Designing a nanobody against a calcium-binding protein from Microcystis

Target sequence: MGGTGNDTLLGGTGNDILTGGAGADHFAYDNTNQGVDTITDFSTAQVDLIQVSASGTGFAGSGLVAGLLPGTAFFSSATAGPGSGDANTRFIYNTTSGNLWFDRDGTGATASVQLATLTNLPAAFDHSYILIV

Starting nanobody, numbered sequentially and not by an antibody scheme: QVQLVETGGGLVQPGGSLKLSCAASGSTSSILAMGWYRQAPGKQRELVATMDTYGSTYSEDSVKGRFTISRDNAKNTVYLQMNSLKPEDTAVYYCNAKVATFSFEEYWGQGTQVTVSS

Structure prediction before any mutation:
Amino acid sequence: MGGTGNDTLLGGTGNDILTGGAGADHFAYDNTNQGVDTITDFSTAQVDLIQVSASGTGFAGSGLVAGLLPGTAFFSSATAGPGSGDANTRFIYNTTSGNLWFDRDGTGATASVQLATLTNLPAAFDHSYILIV
Amino acid sequence: QVQLVETGGGLVQPGGSLKLSCAASGSTSSILAMGWYRQAPGKQRELVATMDTYGSTYSEDSVKGRFTISRDNAKNTVYLQMNSLKPEDTAVYYCNAKVATFSFEEYWGQGTQVTVSS
Repeated sequence: MGGTGNDTLLGGTGNDILTGGAGADHFAYDNTNQGVDTITDFSTAQVDLIQVSASGTGFAGSGLVAGLLPGTAFFSSATAGPGSGDANTRFIYNTTSGNLWFDRDGTGATASVQLATLTNLPAAFDHSYILIV
Repeated sequence: QVQLVETGGGLVQPGGSLKLSCAASGSTSSILAMGWYRQAPGKQRELVATMDTYGSTYSEDSVKGRFTISRDNAKNTVYLQMNSLKPEDTAVYYCNAKVATFSFEEYWGQGTQVTVSS
């Protein structure tokens, strides 16, 4: 629980329920092995961010570049799921379920890994809210 | 760069209303959200209300039901309609823009004084 102010939240291992509260918060992922977190109050109005460590296990070597995620690496739709997008896709978001996956090689052989579910289904969520560090 | 210009502050009696305006100019296409913060003397700046590009809003509990954030997309202008004003609403109100390009940046206006006094 982040409370007021700008917070960085790490869910740790396991499937966690994360609430950022007020402020522009960072929901941080240091690796792909942290389970699937439920984020209940992702606020695009406050510019909350999904934060991903490019050097972390599972993320490293996938071509992620520090900074905000380019649109070419992001695929979203009401039916999106594992395998959606193209070879450049690194993050997949289903606008109906709120599920967010990481795919290290796009349409390649490596299966995508779910990072989170944004249960409040923020309408403005897109690549601009994913920060690579 | 983004420049923000606030207008609409002033002196008003308790229970009165004001409408603040903030116009953004410059490189506005990368703005993700615009909103309002306020700072009373001796206190830290606090978020009042903010709105993203799809019109989703967030407002602090102390102003919910009294303050409404809105915008005019054609001019990159956000408004804060402040109703049922109380002396504790007295503060300098600052416009804020959160911008995403290759990095995350924030821009601030110069502030406009709102004074609620009998």

Nothing here is measured: every structure and every effect on binding is a computed prediction.

1. Q: In the binder, Leu32 of CDR1 rests against target Val47, Ser128 and Tyr129, while Ala33 grazes target Thr44, Ala45 and Val47. Asp52 of CDR2 hydrogen-bonds to target Thr44 and touches Ala45. Would the L32V/A33N/D52E variant be predicted to bind more weakly than the starting design, or more strongly?

A: Far more weakly, most likely. No reliable bound arrangement emerges, and the three replacements cannot be judged separately. The starting nanobody remains the working design.

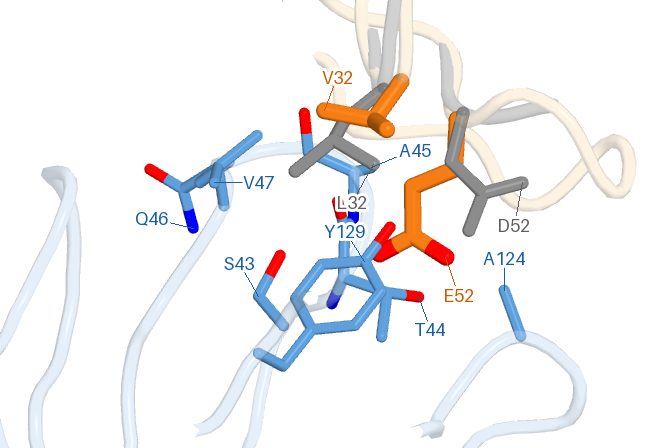
D52E and L32V are overlaid on the earlier pose near target Thr44, Val47 and Tyr129, with old side chains gray, new ones orange and target residues blue. Throughout, dashed lines are the polar contacts of just the one model drawn; the description keeps to bonds found in a majority of the models.

2. Q: Binder Asp52 sits against the target loop carrying Thr44 and Ala45, hydrogen-bonded to the threonine. If D52S alone were made, would you expect a stronger or weaker binder?

A: Much weaker, by prediction, with no dependable placement on the target. Serine is shorter and uncharged, so it probably cannot reproduce the carboxylate's hydrogen bond. Asp52 stays.

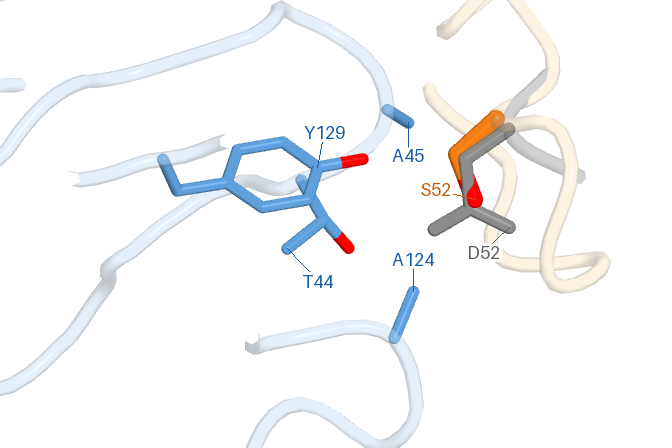
D52S is overlaid on the earlier pose beside target Thr44 and Ala45.

3. Q: Binder Leu32 meets target Val47, Ser128 and Tyr129, and Tyr54 of CDR2 covers target Ala123 and Ala124. In CDR3, Ala100 leans on target Leu68, and Phe102 skims target Gly67 and Leu68. Is predicted binding lost with L32Y/Y54G/A100N/F102A?

A: Yes, predicted binding declines sharply, and the new contacts are uncertain. Tyrosine might crowd the leucine's site, or glycine might loosen CDR2, but neither is tested alone. The set is dropped.

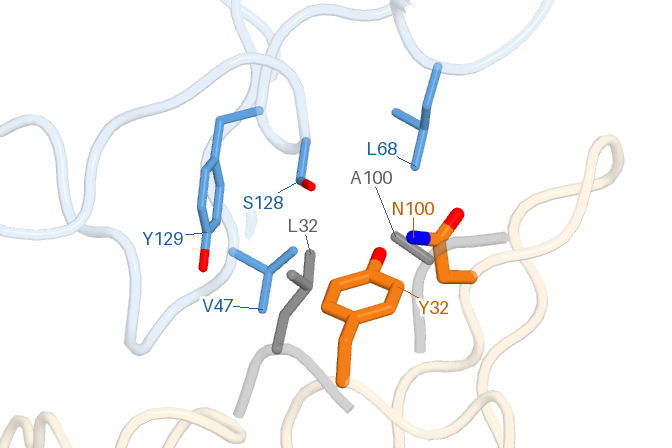
L32Y and A100N appear with target Val47, Leu68, Ser128 and Tyr129.

4. Q: Binder Lys98, in CDR3, shares target Val47 with binder Leu32, while Asp52 and Tyr54 face target Thr44 and Ala123, respectively. How would modelled binding shift if the binder took on L32Y/D52S/Y54G/K98Y?

A: It would likely weaken greatly, and no convincing complex is found. D52S, already damaging alone, could be explanation enough, so this says little about position 98. The working design is unchanged.

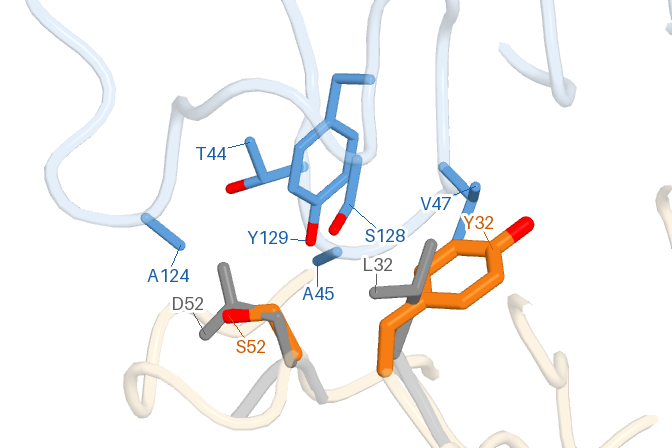
L32Y and D52S are superimposed on the earlier pose near target Thr44, Val47 and Tyr129.

5. Q: Binder Asp52 bonds to target Thr44, while in CDR3 Ala100 contacts target Leu68 and Thr101 just reaches it. Would the D52L/A100I/T101H variant be expected to bind more weakly than the working design, or more strongly?

A: Far more weakly, most likely, with its position unresolved. Leucine branches much as aspartate does, but its side chain cannot hydrogen-bond. That is a plausible cause, though the CDR3 replacements may contribute. None is kept.

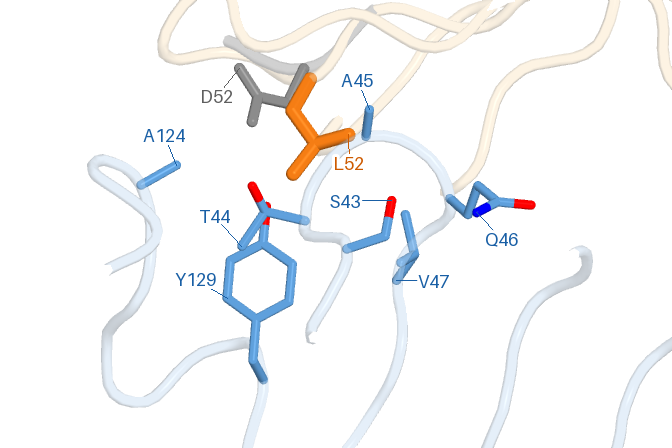
D52L is overlaid on the earlier pose beside the target loop from Ser43 to Val47.

6. Q: Binder Thr57, in CDR2, only brushes target Ala45. If T57V were made, would you predict a stronger or weaker binder?

A: Neither; predicted binding is comparable to before. Val57 makes the same glancing contact. Valine keeps threonine's shape with a methyl in place of the hydroxyl, which suggests that the hydroxyl adds little here. The working design keeps Thr57.

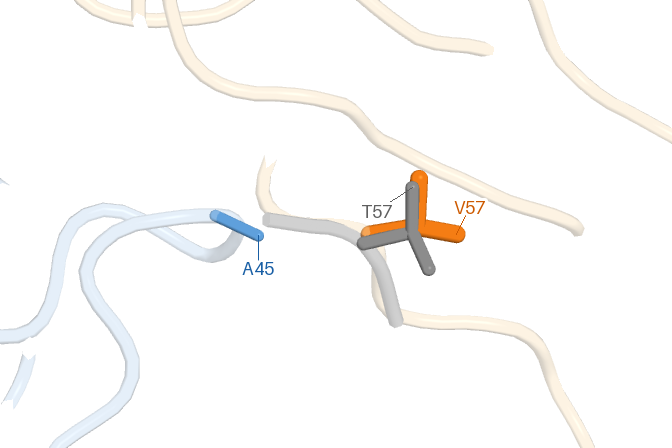
T57V appears next to target Ala45.

7. Q: Binder Tyr58, in CDR2, lies against target Ala22 and Gln46. Binder Leu32, Asp52 and Ala100 touch target Val47, Thr44 and Leu68, respectively. Is modelled binding lost with L32F/D52S/Y58W/A100T?

A: Yes, computed binding falls steeply, leaving no trustworthy view of the contacts. Losing the aspartate again offers a likely reason and may mask whatever the larger rings do. The variant is set aside.

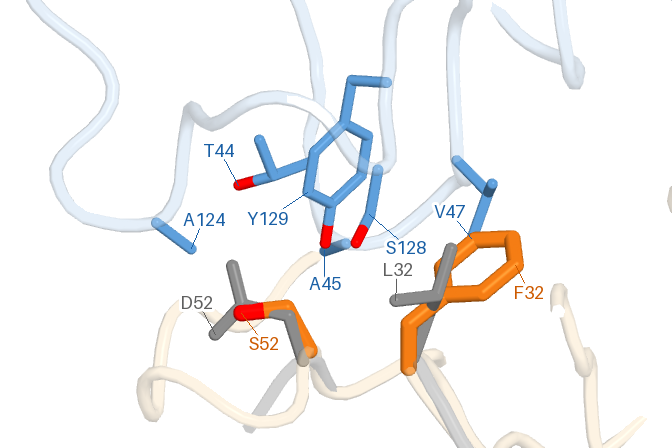
L32F and D52S are laid over the earlier pose near target Thr44, Val47 and Tyr129.

8. Q: Binder Leu32 nestles against target Val47, Ser128 and Tyr129, Tyr58 against target Ala22 and Gln46, and Thr101 lightly against target Leu68. How would predicted binding shift with L32V/Y58Q/T101V?

A: It would likely weaken a great deal. The binder has no clear placement even with Asp52 intact. Shortening residue 32 or removing the ring at 58 may cost important nonpolar contact, but their effects are not separated. Nothing carries forward.

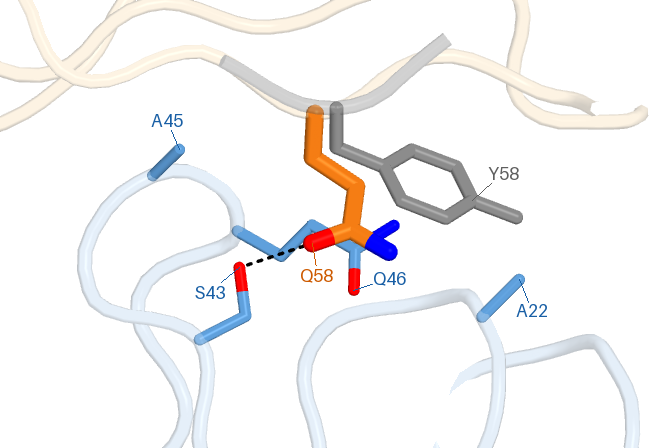
Y58Q is shown with target Ala22, Ser43, Ala45 and Gln46.

9. Q: Binder Thr57 grazes target Ala45, while Ala100 rests on target Leu68 and Thr101 hardly meets it. Is the T57W/A100Y/T101Y variant predicted to bind more weakly or more strongly?

A: More weakly, most likely, though the drop is less severe than the earlier ones. Its bound geometry is uncertain. Three bulky aromatics may be more than these margins of the interface can accommodate. The smaller residues stay.

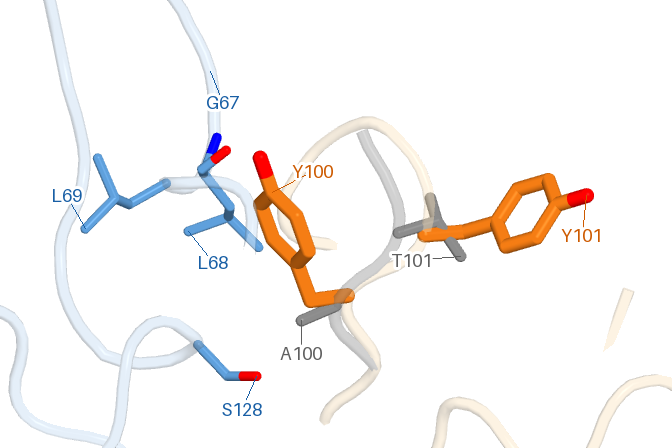
A100Y and T101Y are overlaid on the earlier pose near target Gly67, Leu68 and Leu69.

10. Q: In the binder's CDR3, Thr101 and Phe102 skim target Leu68, Phe102 also skims target Gly67, and Phe104 presses on target Val47. If T101A/F102R/F104W were made, would you expect a stronger or weaker binder?

A: Stronger, by prediction. Arg102 forms a backbone-to-backbone hydrogen bond with target Leu68, which Ala101 and Trp104 touch only lightly. Since that bond does not use the arginine side chain, the replacements together may let the loop settle differently. All three enter the working design.

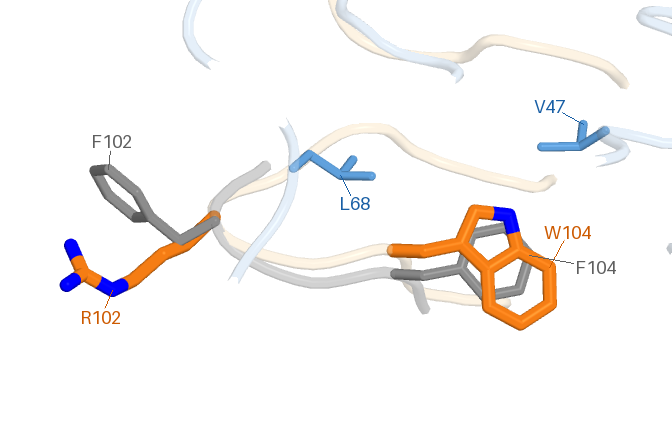
F104W and F102R appear with target Val47 and Leu68.

11. Q: Binder Tyr54 lies on Ala123 and Ala124, two small residues in a target loop. Is computed binding lost with Y54K?

A: No, predicted binding improves. Lys54 touches the same two alanines, so the contacts alone do not explain the gain. Perhaps this small patch has little use for a broad, rigid ring. Y54K is carried forward.

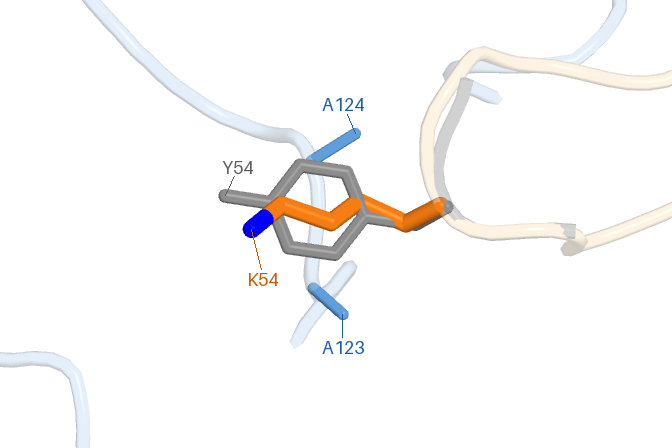
Y54K is shown beside target Ala123 and Ala124.

12. Q: Binder Tyr58 contacts target Ala22 and Gln46, and Arg102 has its backbone bond to target Leu68. In the current model, binder Trp104 rests on target Leu49, a strand residue, while Glu106 of CDR3 has no consistent partner. How would predicted binding shift with Y58F/R102K/W104I/E106M?

A: It would probably strengthen greatly. Ile104 fits against target Val47, Leu49 and Leu68 together. Phe58 keeps the tyrosine's contacts, Lys102 keeps the backbone bond, and Met106 makes no lasting contact. A branched aliphatic side chain plausibly suits that hydrophobic cluster, but the gain can only be assigned to the whole set. All four join the working design.

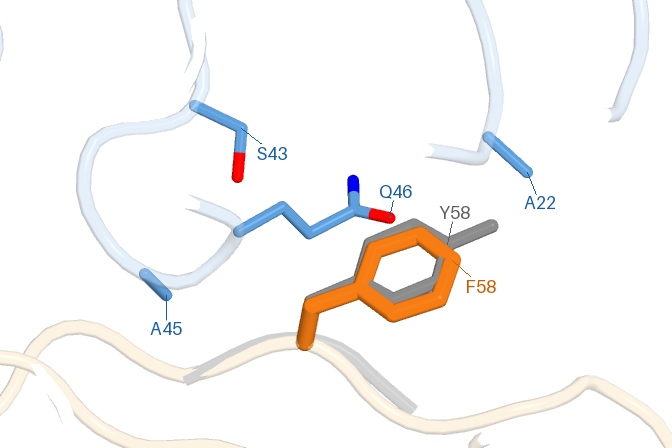
Y58F appears with target Ala22, Ser43, Ala45 and Gln46.

13. Q: Binder Thr50, in CDR2, hydrogen-bonds to the backbone of target Ala45, and Asp52 bonds to target Thr44. Binder Lys54 covers target Ala123 and Ala124, while Ser103 of CDR3 brushes target Leu68 and Leu131. Would the T50H/D52L/K54L/S103Y variant be predicted to bind more weakly than the working design, or more strongly?

A: Far more weakly, most likely, with no credible bound structure. Both CDR2 residues that hydrogen-bond to this target loop are replaced at once, a probable cause. The variant is discarded.

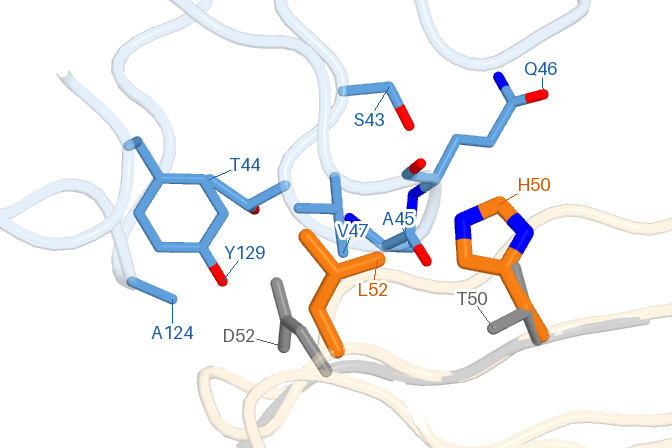
D52L and T50H are superimposed on the earlier pose near target Thr44, Ala45 and Gln46.

14. Q: Binder Leu32 contacts target Val47, Ser128 and Tyr129, and Asp52 contacts target Thr44, Ala45 and Ala124. Binder Thr57 just reaches target Ala45, as Ala100 does target Leu68 and Ser128. If L32Y/D52I/T57R/A100S were made, would you expect a stronger or weaker binder?

A: Much weaker, by prediction, and its contacts cannot be assigned. Isoleucine offers target Thr44 no polar partner, and tyrosine at 32 may add crowding. The working design stands.

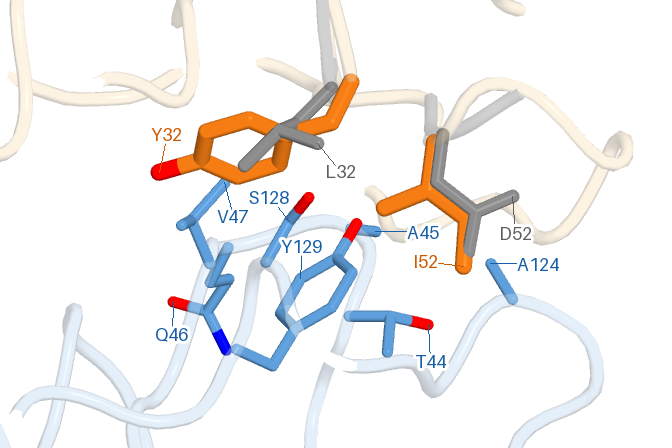
D52I and L32Y are overlaid on the earlier pose near target Thr44, Val47 and Tyr129.

15. Q: Binder Lys54 lies along target Ala123 and Ala124. Is modelled binding lost with K54A?

A: No, it is predicted to be preserved. Ala54 still touches both alanines, so lysine's length and charge appear dispensable. The gain in step 11 may therefore come mainly from removing tyrosine. Lys54 is retained.

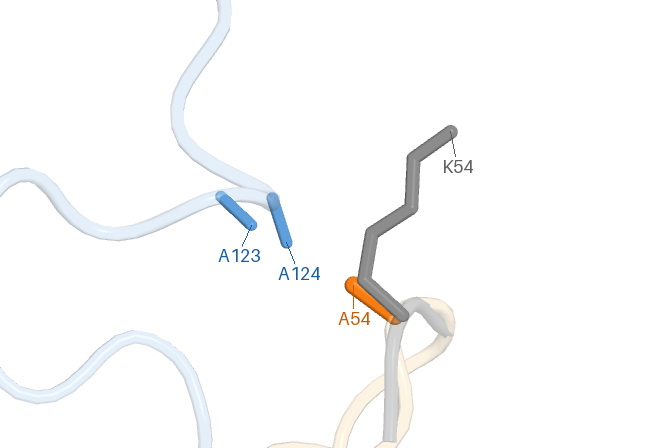
K54A is shown beside target Ala123 and Ala124.

16. Q: Binder Asp52 sits among target Thr44, Ala45 and Ala124, hydrogen-bonded to the first. How would computed binding shift if the binder took on D52Q?

A: It would likely weaken severely, with no well-defined complex. Glutamine can hydrogen-bond, but it is longer and neutral. Together with D52S, this suggests that polarity is not enough and that aspartate's reach, charge or both matter. Asp52 remains.

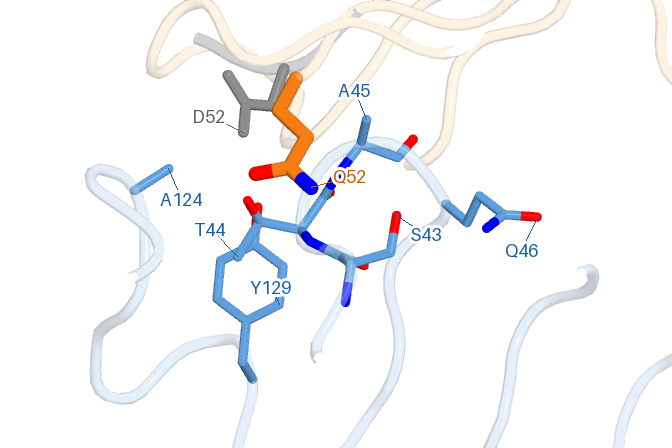
D52Q is laid over the earlier pose near target Thr44, Ala45 and Ala124.

17. Q: Binder Leu32 leans on target Val47, Ser128 and Tyr129, Asp52 bonds to target Thr44, and Thr57 grazes target Ala45. Is the L32W/D52K/T57Q variant expected to bind more weakly or more strongly?

A: Far more weakly, most likely, and where it sits is unclear. Lysine reverses the charge at 52 and lengthens the side chain, while tryptophan adds bulk at 32. Either could disrupt the fit. The set is not adopted.

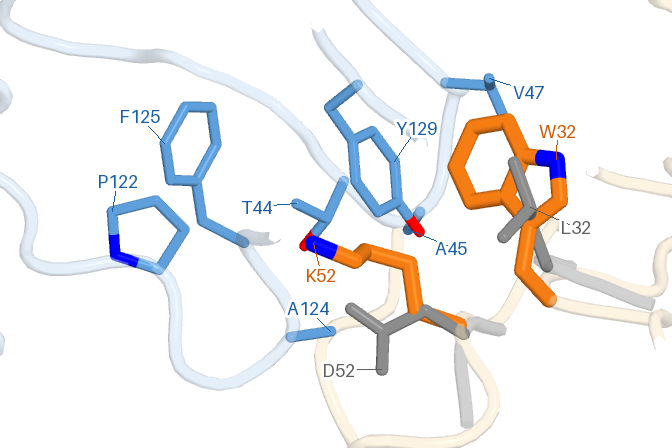
D52K and L32W are overlaid on the earlier pose near target Thr44, Val47 and Tyr129.

18. Q: Binder Lys54 rests on target Ala123 and Ala124. If K54R were made, would you predict a stronger or weaker binder?

A: Neither; modelled binding is about the same. Arg54 meets the same pair, as lysine and alanine do, suggesting that the far end of the side chain matters little among these three. The working design keeps Lys54.

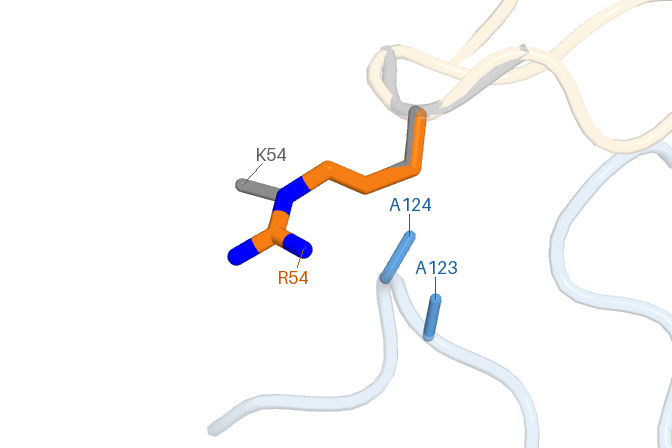
K54R appears with target Ala123 and Ala124.

The best design overall is the one from step 12. It carries Y54K/Y58F/T101A/F102K/F104I/E106M, has a confidently modelled interface, and is predicted to bind far better than the starting nanobody.

Final sequence: QVQLVETGGGLVQPGGSLKLSCAASGSTSSILAMGWYRQAPGKQRELVATMDTKGSTFSEDSVKGRFTISRDNAKNTVYLQMNSLKPEDTAVYYCNAKVAAKSIEMYWGQGTQVTVSS

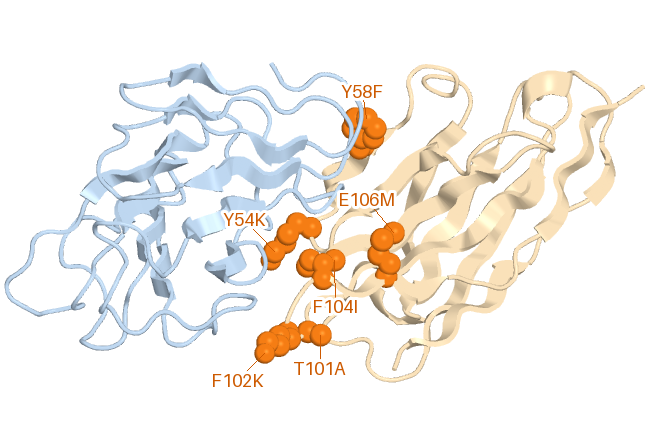
The whole final complex shows the target in pale blue, the binder in pale orange and side chains that differ from the start as orange spheres.

Against this target, the predictions favor a polar anchor flanked by nonpolar contacts. The anchor is in the binder's CDR2, where Asp52 hydrogen-bonds to target Thr44 and Thr50 to the backbone of target Ala45. Nearby, binder Phe58 lays an aromatic ring against target Ala22 and Gln46, and framework Leu47 also meets that glutamine. Binder Leu32 supplies a medium-sized hydrophobic side chain for target Val47, Ser128 and Tyr129. At binder position 54, lysine, alanine and arginine serve about equally, with tyrosine less favored.

In CDR3, the favored combination has Lys98 against target Val47, a backbone hydrogen bond from Lys102 to target Leu68 (arginine makes it too), and a branched Ile104 spanning target Val47, Leu49 and Leu68.

The predictions argue most clearly against replacing binder Asp52, since even polar substitutes fare badly on their own. They also discourage changing Leu32 or Thr50, removing the ring at 58, or placing large aromatics at 57, 100 and 101 together, although those cautions rest only on combined replacements.